# Designing a nanobody against a Lachnospiraceae stress protein

Target, a Lachnospiraceae stress protein: MLKHIVMWNIKKEVKDVEKVKREAKEAIEGLYGKVPAIQKITFVTETLPSSNMDVAVIAEVKDEEALKAYATHPLHVEAGEKFIRPFMENRSCIDFFY

Starting nanobody, numbered sequentially along the chain: QVQLQESGGGLVQAGGSLRLSCAVSGSISSIDIMDWYRQAPGKQRELVASLILGVLTYYADSVKGRFTITRDNAKNTVYLQMNSLKPEDTAVYYCHALKFLDESYEDYEKYWGQGTQVTVSS

In silico complex, binder last:
């Protein structure tokens, strides 16, 4: 199994942070069952004070081929363009087997 | 640079069929995702069908079982076969291509055709 974790900060100019978080969570988690490569997906919007990142996606896929299928899926690309890229910055990513 | 040109649109009676073509300049094998989108008047553009990495297909629920996306590498062309057409399929249909710039899949280029009108009369 492979974990794909991406973290972001929300851009400072975003006015309605709670709306951005809610819509990103709905869009990203809604890929489950539509993008076959996804085994599990969680979009984290509630963090502890020790965090220096605002949001994260935690996706579980079978292997590197599944990760490619997830990343290239048109629904995933659209969700990123509509709900992530306009509002997020400081993208950090870690991919690992477990 | 990739350029896309759609053709094959027109007027058809409900229950009929049309085949849309999207001619791709350059090598179609360098494109990672080929899509068809449609936009009806006053509505948002919606994804209809995708050919992903040349082998995987996706279809919107509204067209599943009626539409088929294929490609012909020798002709550098992607097709959308549309069967059992309904008045609600009336829209401008756009060919779309996406090419990832590296293996991170974070950076990509997108290309749009100019669209072809499909009108389905009742």
């Amino acid at each position: 199994m492979l974990k794909h974790i991406v973290m972001w900060n929300i851009k400072k100019e975003v006015k309605d942070v709670e709306k951005v978080k809610r819509e990103a969570k709905e869009a990203i988690e809604g890929l489950y069952g539509k993008v076959p490569a996804i085994q599990k997906i969680t979009f984290v919007t509630e963090t502890l004070p020790s965090s220096n990142m605002d949001v994260a996606v935690i996706a579980e896929v079978k292997d590197e081929e599944a990760l490619k299928a997830y990343a290239t899926h048109p629904l995933h690309v659209e969700a990123g363009e509509k709900f992530i890229r306009p509002f997020m910055e400081n993208r950090s990513c870690i991919d690992f087997f477990y | 640079q990739v350029q896309l040109q759609e053709s094959g649109g027109g007027l058809v009676q409900a229950g009929g069929s049309l085949r849309l073509s999207c001619a791709v300049s350059g090598s179609i094998s360098s494109i990672d995702i080929m899509d068809w989108y449609r936009q009806a008047p006053g509505k948002q553009r919606e994804l209809v069908a995708s050919l992903i990495l040349g082998v995987l297909t996706y279809y919107a629920d509204s067209v599943k079982g009626r539409f088929t996306i294929t490609r012909d590498n020798a002709k550098n062309t992607v097709y959308l076969q549309m069967n059992s057409l309904k008045p609600e399929d009336t829209a401008v249909y756009y060919c779309h291509a996406l090419k990832f710039l590296d293996e991170s899949y974070e950076d990509y280029e997108k290309y749009w055709g100019q669209g072809t009108q499909v009108t389905v009369s009742s």

All structures and binding changes here are computational predictions, not experimental observations.

## Candidate 1: Ile52Val + Tyr105Ser

In the starting nanobody, the first reference, CDR2 Ile52 lay against target Thr72 and Pro74, and CDR3 Tyr105 covered target Lys68, Ala71 and Thr72. Predicted binding was far weaker, and the changes were dropped. No reliable binding arrangement emerged. Both side chains had shrunk, probably giving up useful surface.

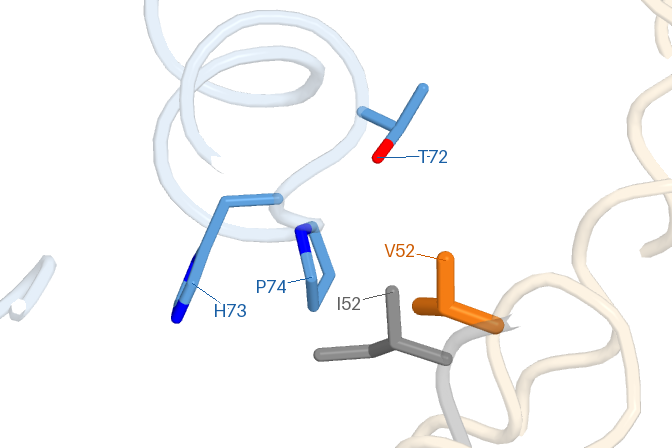
Ile52Val beside target Thr72, His73 and Pro74, with the old side chain gray, the new one orange and target residues blue. Only one of the repeated predictions is pictured each time, with dashes for its possible hydrogen bonds; the description keeps to bonds found in a majority of the models.

## Candidate 2: Leu53Asn + Ser104Asp

CDR2 Leu53 rested on target Lys68, while CDR3 Ser104 had no lasting contact. Computed binding went up, making this the reference. Asn53 only grazed target Lys68 and Thr72, but Asp104 formed a salt bridge with target Arg91. Either the charge pair or a polar residue better suited to Lys68's surroundings could have helped.

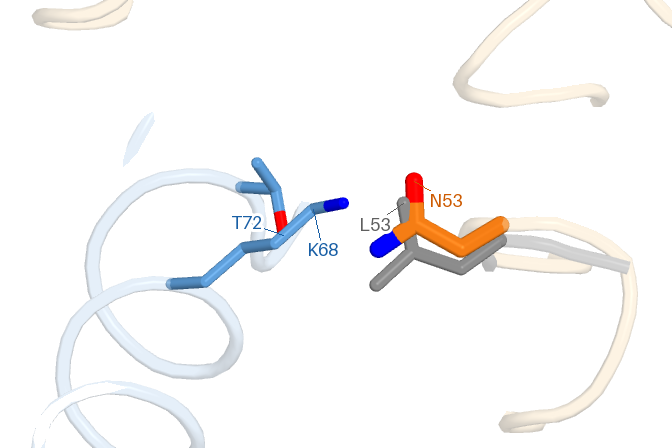
Leu53Asn beside target Lys68 and Thr72.

## Candidate 3: Tyr58Trp + Leu98Ile

CDR2 Tyr58 spanned target His73, Pro74 and Leu75, and CDR3 Leu98 brushed target Val77. The pair was predicted to weaken binding and was set aside. Ile98 met Val77 more fully, but Trp58 lost Pro74, so the larger ring may have fitted less well.

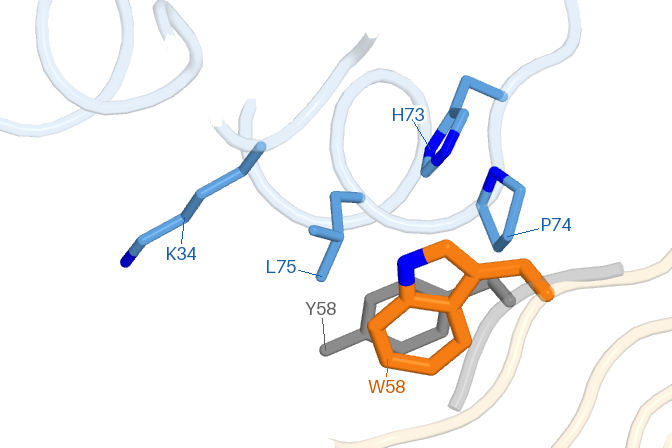
Tyr58Trp beside target His73, Pro74 and Leu75.

## Candidate 4: Phe100Leu + Lys110Ile

In CDR3, Phe100 sat against target Thr72 and Lys110 made a salt bridge with target Glu81. Computed binding fell sharply, so the reference stood. The nanobody could not be placed reliably. Isoleucine cannot pair with a carboxylate, though losing the aromatic ring may also have mattered.

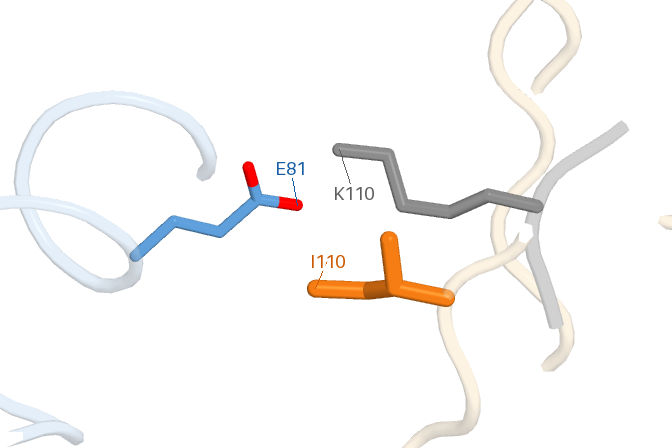
Lys110Ile beside target Glu81.

## Candidate 5: Asn53Gln + Tyr58Gln + Tyr105Arg

Binder Asn53 skimmed target Lys68 and Thr72, Tyr58 covered target His73 to Leu75, and Tyr105 lay over target Lys68, Ala71 and Thr72. Predicted binding was much weaker, and none was kept. The modelled complex was uncertain. Trading two broad rings for flexible polar chains plausibly cost packing, and arginine might also repel Lys68.

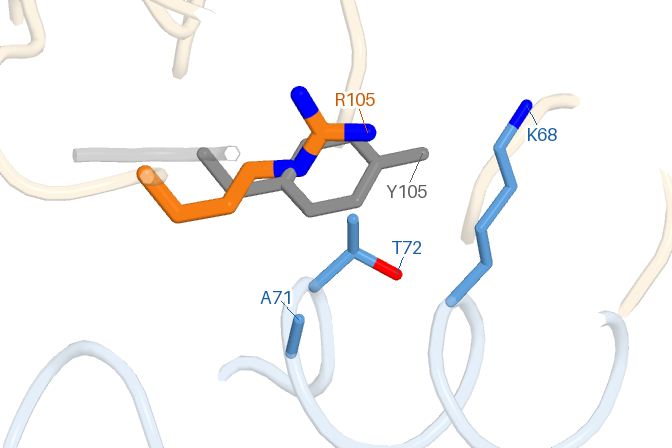
Tyr105Arg beside target Lys68, Ala71 and Thr72.

## Candidate 6: Ile33Val

CDR1 Ile33 made only glancing contact with target Thr72 and Val77. This single change was predicted to strengthen binding greatly, giving a new reference. Val33 settled against Thr72 and target Pro74. Binder Tyr37, Leu47 and Ile52 gained contacts, while Tyr58 and Tyr108 lost some. Isoleucine's extra carbon may have been awkwardly placed, hindering the seating of the surrounding surface.

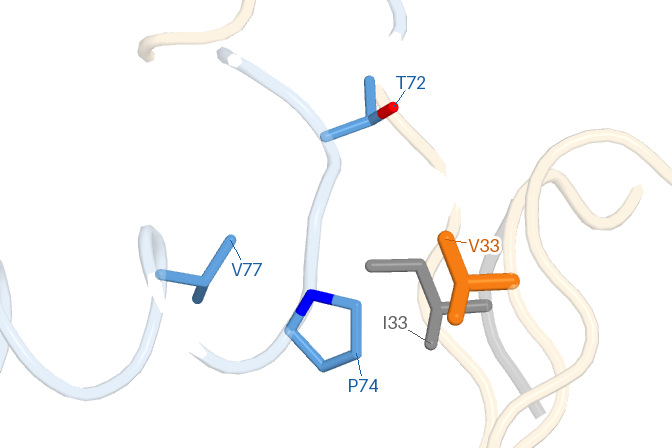
Ile33Val beside target Thr72, Pro74 and Val77.

## Candidate 7: Val33Arg + Asp104Pro + Lys110Arg

Binder Val33 contacted target Thr72 and Pro74, Asp104 by now scarcely reached target Arg91, and Lys110 paired with target Glu81. Predicted binding was stronger, and all three entered the reference. Arg33 kept valine's contacts and added a hydrogen bond to the Thr72 backbone, while binder Ile52 and Asn53 also closed on Thr72. Arg110 retained the salt bridge, and Pro104 had no steady partner. The backbone bond is an attractive explanation, but it was not isolated.

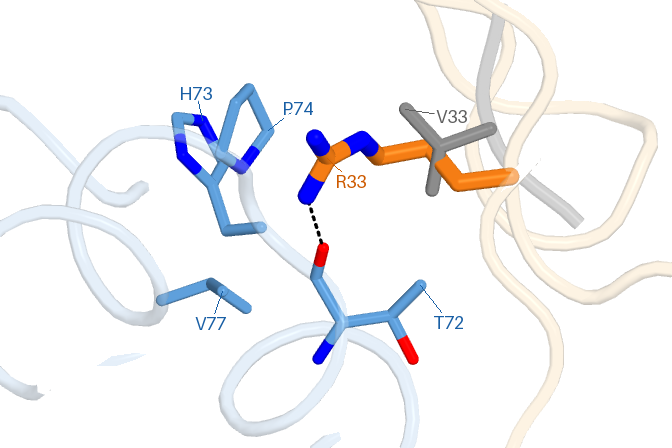
Val33Arg beside target Thr72, His73, Pro74 and Val77.

## Candidate 8: Asp32Ala + Asn53Met

CDR1 Asp32 lightly touched target Lys68 and Thr72; binder Asn53 lay against both and hydrogen-bonded to Thr72. Computed binding went down, and the pair was discarded. Ala32 only grazed Thr72, and Met53 leaned on Lys68 and target Ala69 without the hydrogen bond. Losing that bond, or the negative charge near Lys68, could account for it.

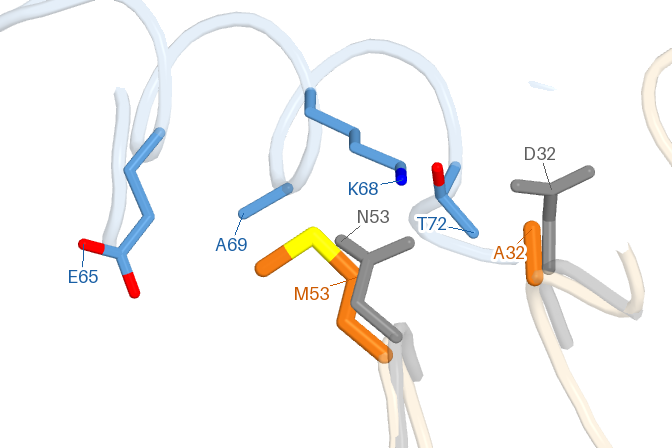
Asn53Met and Asp32Ala beside target Glu65, Lys68, Ala69 and Thr72.

## Candidate 9: Arg33Ile + Asn53Leu + Arg110Lys

Binder Arg33 and Asn53 each hydrogen-bonded to target Thr72, and Arg110 paired with target Glu81. Restoring the starting residues made predicted binding far weaker, leaving the reference unchanged. Lys110 still formed the salt bridge, but Ile33 and Leu53 hardly reached the target. Neither side chain can hydrogen-bond, which points to a loosened hold on Thr72.

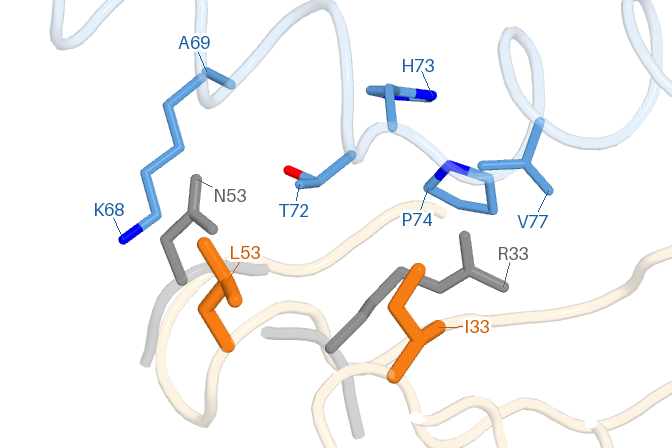
Asn53Leu and Arg33Ile beside target Lys68, Thr72 and Pro74.

## Candidate 10: Tyr58Gln + Phe100Ile

Binder Tyr58 covered target His73 to Leu75, and Phe100 met target Thr72. Computed binding dropped steeply, and neither change survived. Ile100 still reached Thr72, but Gln58 kept only His73, and binder Arg33, Ile52 and Asn53 lost packing against Thr72. One or both rings probably helped seat their neighbours.

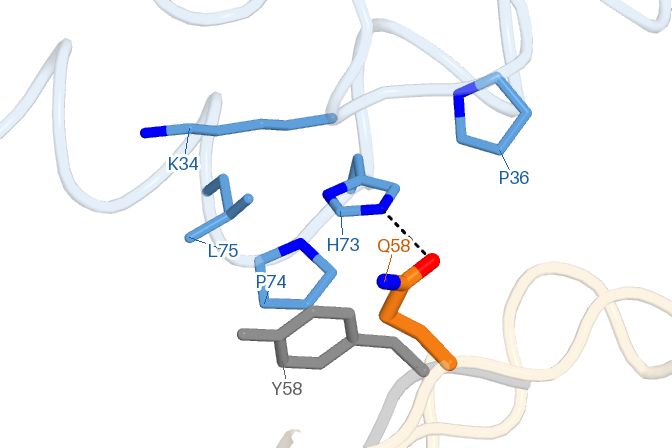
Tyr58Gln beside target His73, Pro74 and Leu75.

## Candidate 11: Leu98Asp + Phe100Leu

Binder Leu98 sat at the fringe of target Val77, with Phe100 against target Thr72. These changes were predicted to weaken binding severely and were abandoned. No dependable complex was obtained. A carboxylate beside nonpolar Val77 could be costly, although Phe100Leu also appeared in candidate 4.

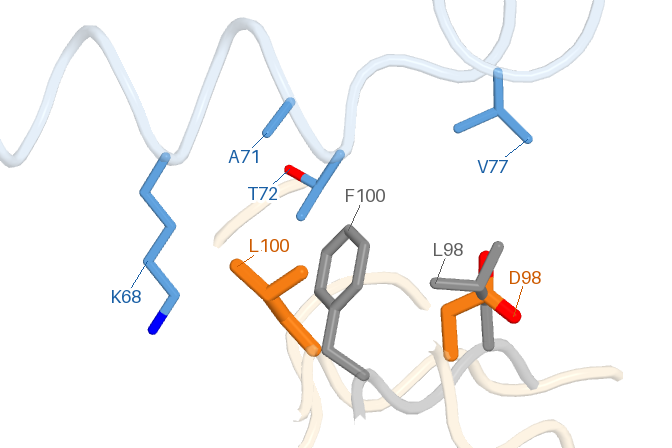
Phe100Leu and Leu98Asp beside target Ala71, Thr72 and Val77.

## Candidate 12: Ser50Ile + Ile52Leu

CDR2 Ser50 touched target Pro74, and Ile52 ran along target Thr72, His73 and Pro74. The reference held, as predicted binding was much weaker. The nanobody's placement was unresolved. Added bulk at 50 or altered branching at 52 may have spoiled a close fit around the proline.

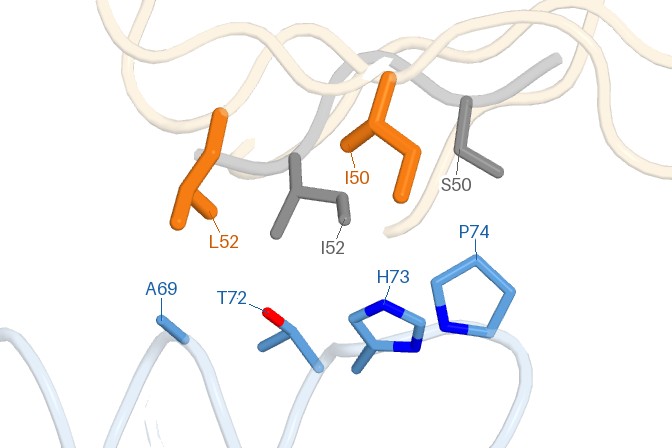
Ile52Leu and Ser50Ile beside target Thr72, His73 and Pro74.

## Candidate 13: Asp32Ser + Arg33Lys + Tyr108Phe

Binder Asp32 brushed target Lys68 and Thr72, and Arg33 bonded to the Thr72 backbone. CDR3 Tyr108 lay across target Val77, Glu81 and Arg85, hydrogen-bonding to Glu81. Computed binding went far down, and the changes were rejected. No trustworthy contacts could be read. Phenylalanine lacks the hydroxyl and lysine lacks arginine's geometry, so hydrogen bonding may have suffered at both sites.

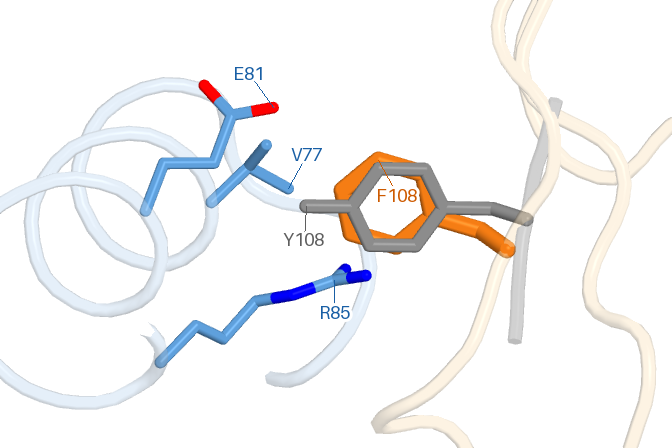
Tyr108Phe beside target Val77, Glu81 and Arg85.

## Candidate 14: Asn53His + Tyr58Ser + Tyr105Pro

Binder Asn53 bonded to target Thr72, Tyr58 covered target His73 to Leu75, and Tyr105 now rested on target Leu67, Lys68 and Ala71. Predicted binding was far weaker, so the reference remained. His53 preserved the hydrogen bond, whereas Ser58 and Pro105 scarcely touched the target. The missing rings were the likelier cause.

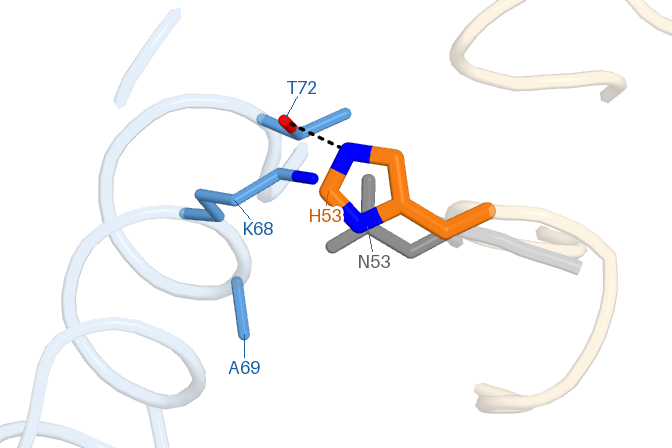
Asn53His beside target Lys68, Ala69 and Thr72.

## Candidate 15: Leu98Ile + Tyr108Trp

Binder Leu98 grazed target Val77, and Tyr108 spanned target Val77, Glu81 and Arg85. Computed binding went down, and neither was retained. Ile98 had no stable contact. Trp108 covered the same residues without the Glu81 hydrogen bond, and binder Arg33, Ile52 and Asn53 lost packing against target Thr72. The missing bond may have mattered, but Leu98Ile also featured in candidate 3.

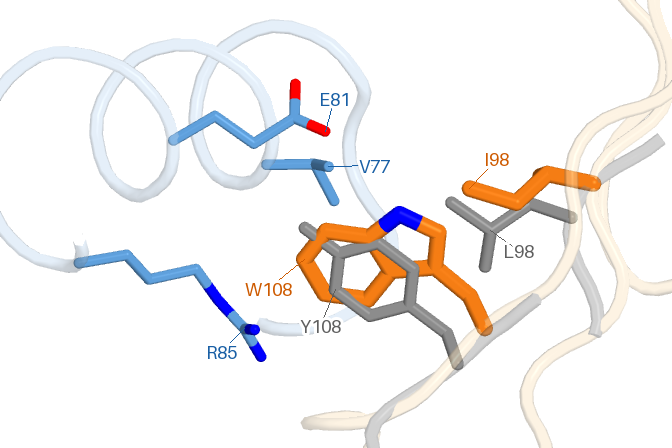
Tyr108Trp and Leu98Ile beside target Val77, Glu81 and Arg85.

## Candidate 16: Tyr105Phe

Binder Tyr105 lay over target Leu67, Lys68 and Ala71. Predicted binding was essentially unchanged, and the reference kept its tyrosine. Phe105 held Lys68 and Ala71 but lost Leu67, while binder Tyr108 slipped off target Arg85. The hydroxyl appeared dispensable here, with the ring doing the work.

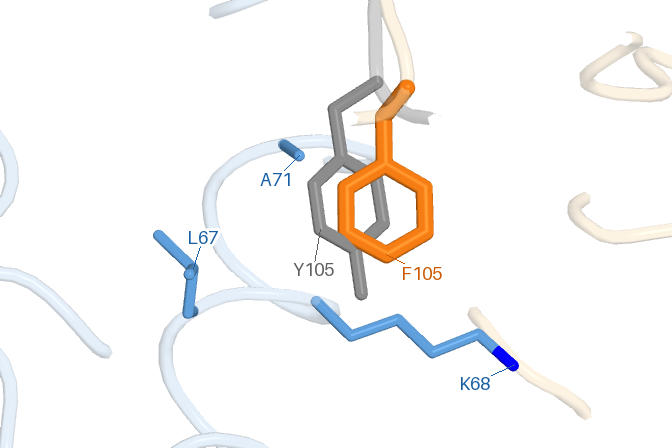
Tyr105Phe beside target Leu67, Lys68 and Ala71.

## Candidate 17: Ile52Phe + Tyr58Phe

Binder Ile52 followed target Thr72 to Pro74, and Tyr58 covered target His73 to Leu75. The pair was predicted to weaken binding greatly and was not adopted. Phe58 kept tyrosine's contacts, but Phe52 reached only Thr72, and binder Arg33 and Asn53 both lost their hydrogen bonds to it. The ring at 52 probably disturbed this cluster.

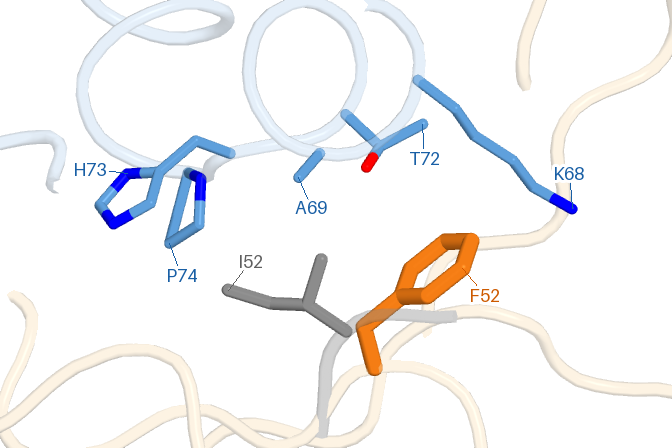
Ile52Phe beside target Thr72, His73 and Pro74.

## The final design

Candidate 7 was the best overall, carrying Ile33Arg + Leu53Asn + Ser104Pro + Lys110Arg relative to the start. Its predicted binding was far stronger, and its interface was modelled with confidence.

Final sequence: QVQLQESGGGLVQAGGSLRLSCAVSGSISSIDRMDWYRQAPGKQRELVASLINGVLTYYADSVKGRFTITRDNAKNTVYLQMNSLKPEDTAVYYCHALKFLDEPYEDYERYWGQGTQVTVSS

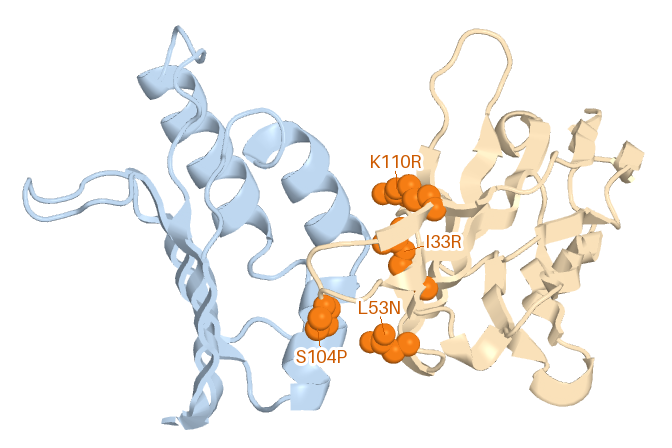
The final complex, with the target pale blue, the nanobody pale orange and side chains differing from the start as orange spheres.

## What the target wants

The predictions favor a close fit around target Thr72 to Leu75. Binder Arg33 and Asn53 supplied hydrogen bonds to Thr72, while Leu47, small Ser50 and branched Ile52 surrounded Pro74. At 33, valine also clearly outperformed isoleucine.

They also favor Tyr58 over target His73 to Leu75, Phe100 against target Thr72, and tyrosine or phenylalanine at 105 over target Lys68 and Ala71. The charged edge was served by binder Tyr108 hydrogen-bonding to target Glu81, a positive residue at 110 pairing with it, and binder Glu106, never varied, bridging target Arg85 and Arg91.

The predictions argue against removing those rings, using tryptophan at 58 or 108, reshaping 50 and 52, replacing Leu98, or giving up the polar bonds to target Thr72 and Glu81. Most of these warnings came from combined changes, so they are less certain for any one position.